Biochemist: This site on pullulanase from Anaerobiospirillum thomasii mixes greasy leucines and aromatic rings with acidic side chains and loop backbone. How does a binder cover the nonpolar parts without stranding polar groups away from water?

The target sequence is: MTVAACAASLLVLCSCQSHDGSSNLLNPGMSIDGREIYLRGEMNDYAVMSAYRLNKIDENTFCTVAPLRADWAPYRFKFADSAWSSGSNFGYAAPPGVLHVDGPKVKLNAASRFEELSFSPDEDGNYRFCLIKDGKSYHATVDKSDDELATLHDLLFNSGSLLSTLN

The starting design, an 89-residue minibinder, is: NRRFFSNLSRKERAEARRKQFLLYLARMLIKYAERELKENGESDEAVAEERKALREVVRNGDKASLAELVSALKGLVQALQRAYRRRQQ

The two are predicted to dock like this:
Amino acid sequence: MTVAACAASLLVLCSCQSHDGSSNLLNPGMSIDGREIYLRGEMNDYAVMSAYRLNKIDENTFCTVAPLRADWAPYRFKFADSAWSSGSNFGYAAPPGVLHVDGPKVKLNAASRFEELSFSPDEDGNYRFCLIKDGKSYHATVDKSDDELATLHDLLFNSGSLLSTLN
Amino acid sequence: NRRFFSNLSRKERAEARRKQFLLYLARMLIKYAERELKENGESDEAVAEERKALREVVRNGDKASLAELVSALKGLVQALQRAYRRRQQ
């Protein structure tokens, strides 16, 4: 029966490709109502860039890494989708919205308009910015990072824009 | 330190930030390539020259031109994509 042969071929393809979203384990992102969330700010001129997409670390934690220079501080920024949509446009919930390495997490407002977060690195290096879910609340943190590779795999193989970004 | 950007035009600041990002990407790509070779247990001569070329540009840092950096990055990205596709076949 040709049906059995087709089913065997489909099973091999399915097991190799993982069609139900698990293929995105190499490139899991954060999205709200289908809108992906990015780090957008002075580190990247508020651009929507795959390199600055928040990537899932665990069930409630989504992070990206940015190279920063101390002599370019301060860096103002937000977490937001491409359209700055209410519900996915994250700024500080209460001033001053300043993050510190190893400091307390900063509560966020998902319907932000003008409430930009701020970070001033004390030294040049790579910094991990995280958005943390806690029920209906969101918080931001920043840490110094050695983690170099998770975002890069995504840029190389799941984004047609890496080479175009280089243009 | 903060005054570095106060003396530059908007265009010059944007170019400086782009170069910083590309140098960061270059350093990460070199580390990624080294890990890929080790993890897959192979010497990939197709990426060895591209890694060397990009490593030279990164060593030059801010002294390398943007064009040199972009060219070297494209070379290694394309080589890594080819190597990945070969392994998936």
């Amino acid at each position: 029966m040709t049906v059995a042969a087709c089913a065997a071929s489909l099973l091999v393809l399915c097991s190799c490709q993982s069609h139900d979203g698990s293929s995105n384990l190499l490139n899991p992102g954060m999205s709200i109502d289908g809108r992906e969330i990015y780090l957008r700010g002075e580190m990247n001129d508020y651009a929507v860039m795959s390199a600055y997409r928040l990537n899932k670390i665990d069930e409630n934690t989504f992070c990206t890494v940015a190279p920063l220079r101390a002599d370019w501080a301060p860096y103002r920024f937000k977490f937001a989708d491409s359209a700055w949509s209410s519900g996915s446009n994250f700024g500080y919930a209460a001033p001053p919205g300043v993050l510190h390495v190893d400091g307390p997490k900063v509560k966020l407002n998902a319907a932000s308009r003008f409430e930009e977060l701020s970070f001033s690195p004390d030294e040049d290096g790579n910094y991990r910015f995280c958005l943390i879910k806690d029920g209906k609340s969101y918080h931001a943190t920043v840490d110094k990072s050695d983690d170099e590779l998770a975002t890069l795999h995504d840029l190389l193989f799941n984004s047609g824009s890496l080479l175009s970004t280089l243009n | 330190n903060r005054r570095f950007f106060s003396n530059l035009s908007r265009k010059e600041r944007a170019e400086a930030r782009r170069k910083q990002f590309l140098l960061y990407l270059a350093r990460m790509l070199i580390k990624y390539a080294e890990r890929e070779l080790k993890e897959n247990g192979e010497s990939d001569e197709a990426v060895a020259e591209e890694r060397k070329a990009l490593r030279e540009v990164v060593r030059n840092g801010d002294k390398a031109s943007l064009a040199e950096l972009v060219s070297a990055l494209k070379g290694l990205v394309q080589a890594l994509q080819r190597a990945y596709r070969r392994r998936q076949q």

Structural biologist: We can follow that round by round, comparing each variant with the parent, the best design so far. All the structures are computer models, and the binding effects are predicted from them, not measured.

Biochemist: What is the impact of the binder mutation F21Y on binding strength?

Structural biologist: F21 is in helix 2, with no contacts to report because the starting design has no reliable placement on the target. Predicted binding strength is essentially unaffected. With the added hydroxyl the placement stays uncertain, and the starting design remains the parent.

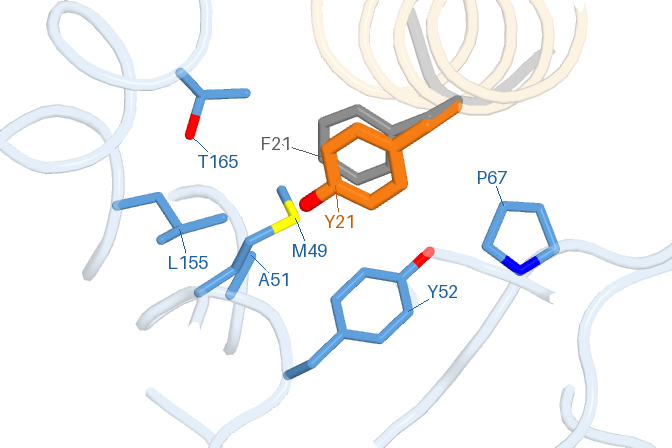
F21Y, with the old side chain gray, the new one orange, and target residues including M49, Y52 and P67 blue. The close-ups each come from a single predicted structure, whose polar contacts are dashed; the text counts only contacts that most of the models share.

Biochemist: How does R2M/F5Y fare against the parent?

Structural biologist: Both positions are in helix 1, without assignable partners. The variant is predicted to fare about equally. Removing a charge and adding a hydroxyl doesn't settle the binder, and neither mutation is kept.

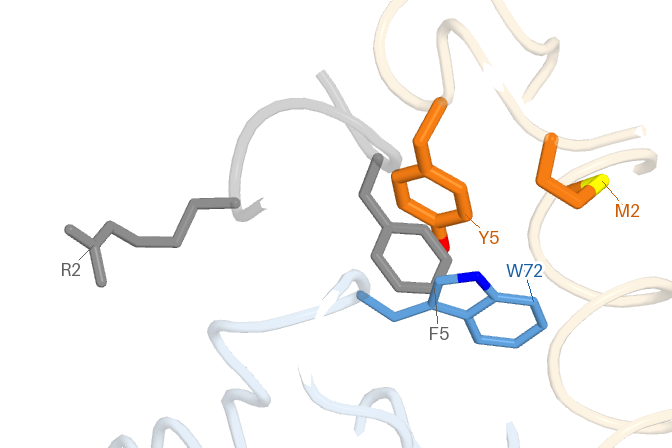
R2M/F5Y with target W72, the old binder superimposed on the new pose.

Biochemist: How's binding affected by N1H?

Structural biologist: N1 is in a loop at the binder's tip, its contacts likewise unknown. Predicted binding isn't really affected. The docking remains unresolved, so the parent stands.

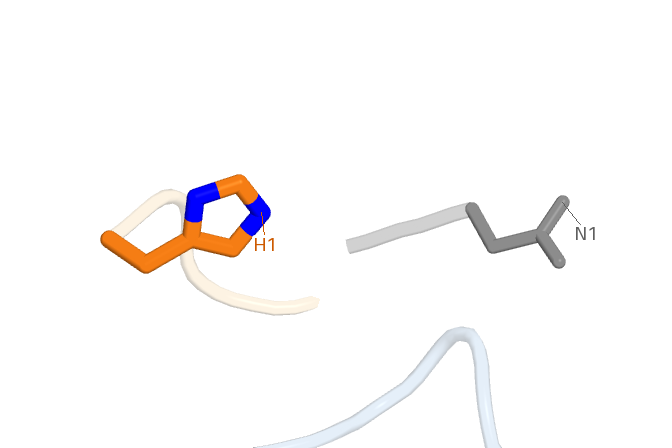
N1H, the old binder superimposed on the new pose, with no target residue near enough to draw.

Biochemist: What does N1Y/Q81E do to binding strength?

Structural biologist: That pairs the tip with Q81 in helix 4, which also has no defined partner. Computed strength stays about level. There is still no dependable pose, and both mutations are dropped.

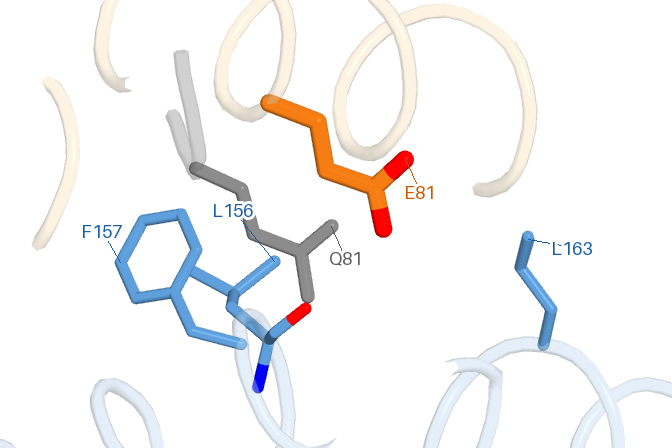
Q81E with target L156, F157 and L163.

Biochemist: How does M28Q compare with the parent?

Structural biologist: M28 lies in helix 2 of the still unplaced binder. The variant is predicted to fare far better and becomes the parent. A definite pose emerges, with Q28 resting against target E148 and L149 and hydrogen bonding to the L149 backbone. Glutamine has roughly methionine's reach but a polar end, which probably satisfies that backbone and helps fix the helix in place.

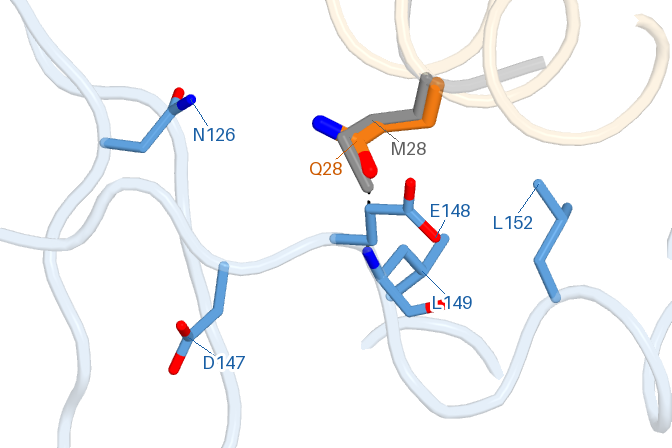
M28Q with target E148, L149 and L152.

Biochemist: How's binding affected by F5W/A14S/R18M/Q81N?

Structural biologist: Binder F5 lies against target W72. In helix 2, A14 grazes target D45 and R18 hydrogen bonds to the target's L166 backbone. Binder Q81 bonds to the backbone of target L156 and touches F157. The predicted effect is strongly negative, so the parent stays. The defined pose disappears. Methionine cannot make arginine's hydrogen bond, and asparagine may fall short of glutamine's, but none of the four mutations can be singled out.

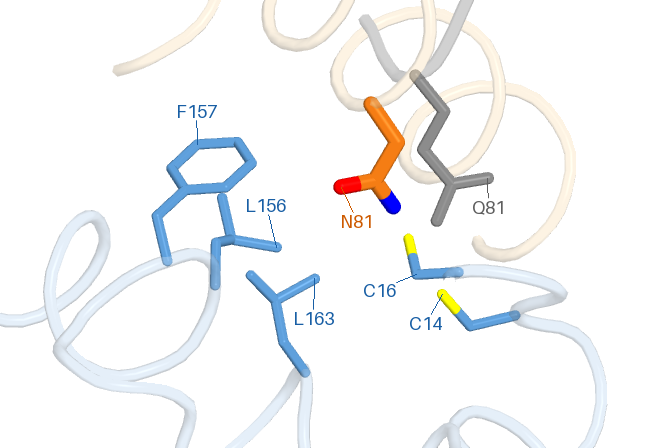
Q81N with target residues including L156, F157 and L163.

Biochemist: What is the impact of Q28E?

Structural biologist: Q28 contacts target E148 and L149, with that backbone hydrogen bond. Modelled binding strength is about unchanged, and glutamine stays. Glutamate keeps those interactions, although binder F21 loses touch with target T165. I infer that a hydrogen-bonding group at this reach matters more than its charge.

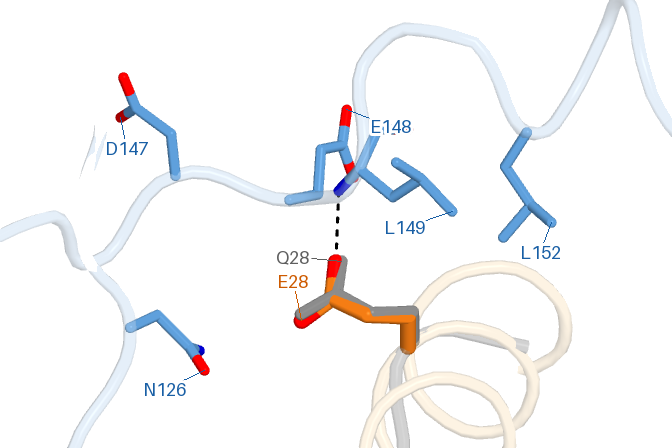
Q28E with target D147, E148 and L149.

Biochemist: How does F5L/A14Y/F21W/Y24A fare?

Structural biologist: F5 and A14 sit by target W72 and D45. F21 nestles among target M49, A51, Y52 and T165, while Y24, also in helix 2, meets target P67 and N126. The variant fares worse in the prediction and is discarded. L5 and Y14 make no lasting contact, W21 touches target Y52 and P67, and A24 keeps only P67. Binder R35 gains target L149, but binder A16, R18 and L25 lose contacts. Thinner packing is a plausible cause, with no single mutation isolated.

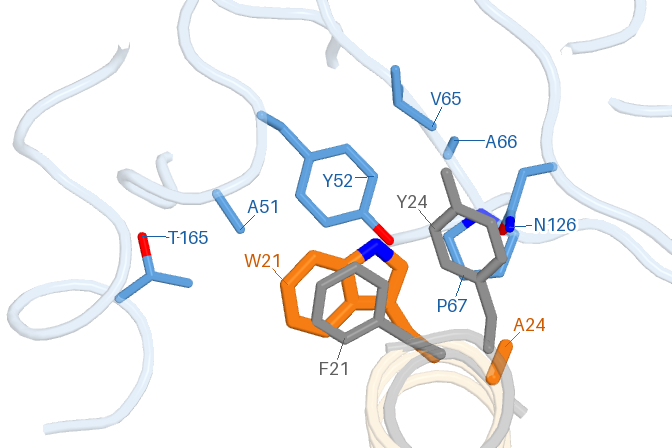
F21W/Y24A with target Y52, P67 and N126.

Biochemist: How's binding affected by R17S/Y32F?

Structural biologist: Both are in helix 2. R17 leans on target E42 and W72 and hydrogen bonds to the E42 backbone. Y32 covers target L152, H153, L156 and F157, hydrogen bonding to H153. Predicted binding improves, making this the parent. S17 touches target N44, and F32 covers the same patch without the hydrogen bond. Binder F4 gains target W72 and binder F5 gains target E42 and Y75, while F21 lets go of target T165. The largely nonpolar patch may prefer phenylalanine, or serine may make room for helix 1; this round cannot separate them.

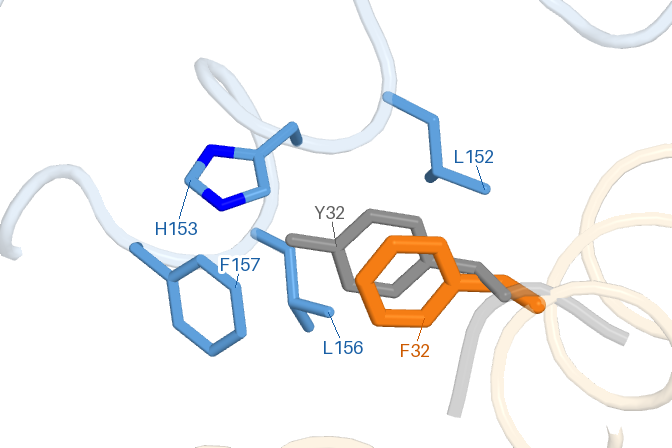
Y32F with target L152, H153, L156 and F157.

Biochemist: What does V70K do to binding strength?

Structural biologist: V70, in helix 4, sits against target L166. Predicted strength falls sharply, so valine stays. Lysine only brushes target L166 and N167, binder R18 and Q28 lose their hydrogen bonds to the target backbone, and Q28 parts from target E148. A long, charged side chain probably suits this leucine contact poorly and shifts the wider interface.

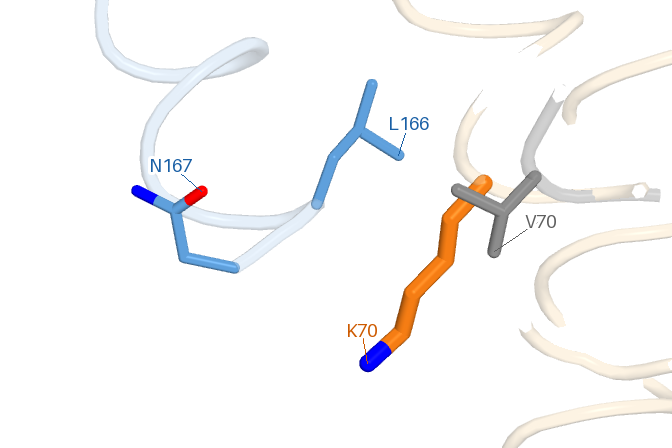
V70K with target L166 and N167.

Biochemist: How does R13Q/R27L fare?

Structural biologist: In helix 2, R13 forms a salt bridge with target D45, and R27 skims target P67 and N126. The variant is expected to fare far worse and isn't kept. It has no reliable pose. Losing the salt bridge could explain that, but both arginines go together.

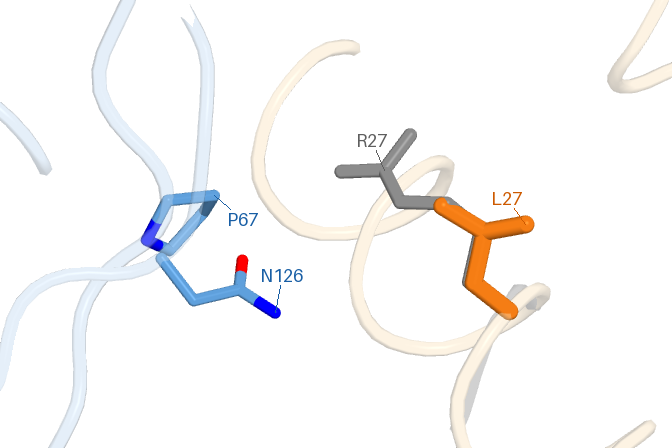
R27L with target P67 and N126, the variant superimposed on the earlier design's pose.

Biochemist: How's binding affected by R2K/Q81R?

Structural biologist: R2 just reaches target P74, and Q81 hydrogen bonds to the target's L156 backbone. Computed binding suffers badly, and the parent stands. K2 has no steady partner, while R81 keeps the bond and adds target F157, so the local contacts don't explain it. Further off, binder L22 gains target L166, but L25 loses target L162 and Q28 loses target L149, suggesting that helix 2 is displaced.

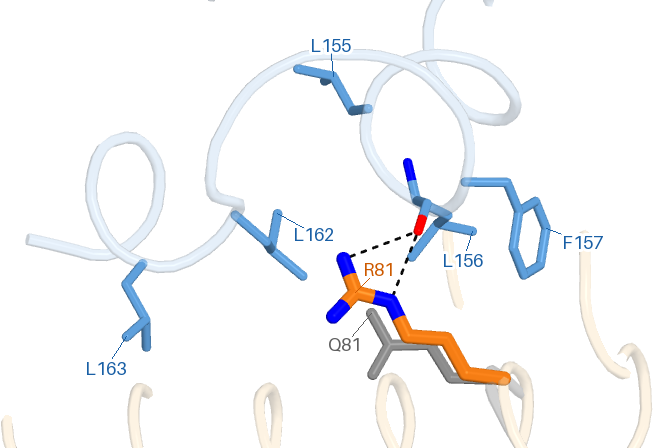
Q81R with target L156, F157 and L163.

Biochemist: What is the impact of Y24W?

Structural biologist: Y24 lies across target V65, P67 and N126. Predicted binding strength decreases greatly, and the mutation is set aside. The binder no longer docks convincingly. The larger ring may not fit with this parent's neighbouring side chains, though there are no dependable contacts to confirm it.

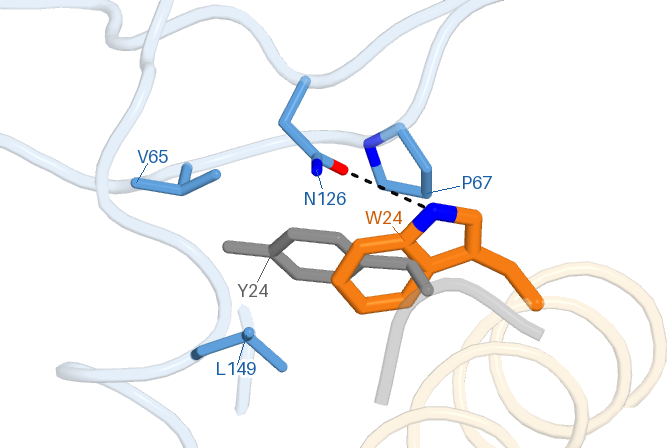
Y24W with target V65, P67, N126 and L149.

Biochemist: How does R2K/S17R/Q20H/Y24W fare?

Structural biologist: R2 grazes target P74, S17 touches target N44, and Y24 meets target V65, P67 and N126. Q20, in helix 2, contacts target P67, R69 and W72. The variant is predicted to fare better and becomes the parent. W24 lies against target P67 and L149 and both touches and hydrogen bonds to N126. H20 adds target L68 to glutamine's partners. The restored R17 meets target E42, W72 and Y75, bonding to the W72 backbone, while K2 skims target D71 and A73. Binder R10 gains a salt bridge to target D45, and A14 and F21 gain packing, as F4 and F5 give up their recent gains. Since Y24W alone is strongly disfavored, its companions probably help accommodate the ring, perhaps through positions 17 and 20 on the same helical face.

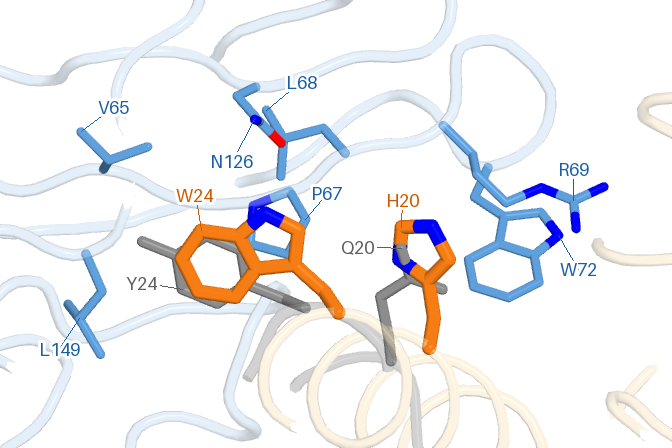
Q20H/Y24W with target P67, L68, W72, N126 and L149.

Biochemist: How's binding affected by S6Q/K74I?

Structural biologist: S6, in helix 1, has no regular partner. K74, in helix 4, runs along target L163 and L166 and hydrogen bonds to N167. Predicted binding hardly moves, so neither mutation is kept. Q6 brushes target A73, K2 settles against target D71, and I74 keeps both leucines without the hydrogen bond. Lysine's hydrocarbon stretch may therefore be its main contribution.

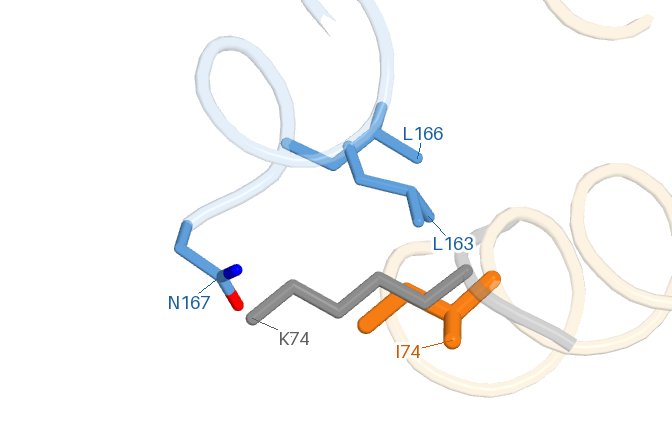
K74I with target L163, L166 and N167.

Biochemist: Which design comes out best overall?

Structural biologist: The one carrying R2K/Q20H/Y24W/M28Q/Y32F relative to the start. It has a confidently modelled interface and is predicted to bind far better than the starting design.

Its sequence is: NKRFFSNLSRKERAEARRKHFLLWLARQLIKFAERELKENGESDEAVAEERKALREVVRNGDKASLAELVSALKGLVQALQRAYRRRQQ

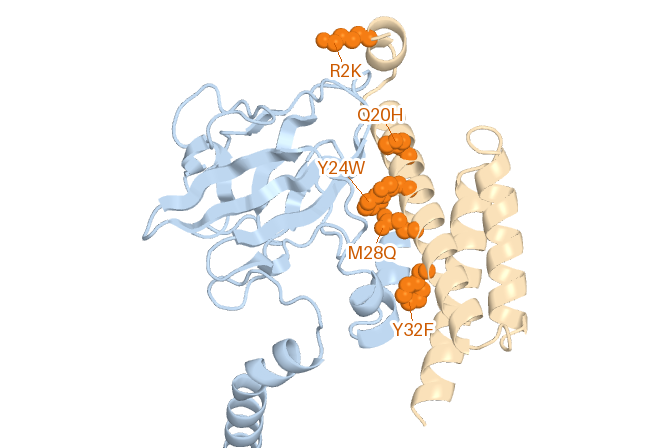
The final complex, with the target pale blue, the binder pale orange, and side chains that differ from the start as orange spheres.

Biochemist: So what does this target want from a binder?

Structural biologist: The predictions favor nonpolar packing from helices 2 and 4, with well-placed polar anchors. Binder L25, L29, F32, L73, V77, L80 and Y84 cover the target's leucine-rich helical surface from L152 to L166, while F21 fills the patch around target Y52. The clearest single preference is at binder position 28, for glutamine or glutamate reaching the target's L149 backbone. Binder R17, R18 and Q81 also bond to target backbone, and R10 and R35 pair with target D45 and E148. Tryptophan at 24 is favored only in company, here with K2, R17 and H20.

The predictions argue against lysine in place of V70 and against enlarging position 24 alone. Less certainly, because those mutations come in groups, they also disfavor stripping arginines from helix 2 or changing the reach of Q81.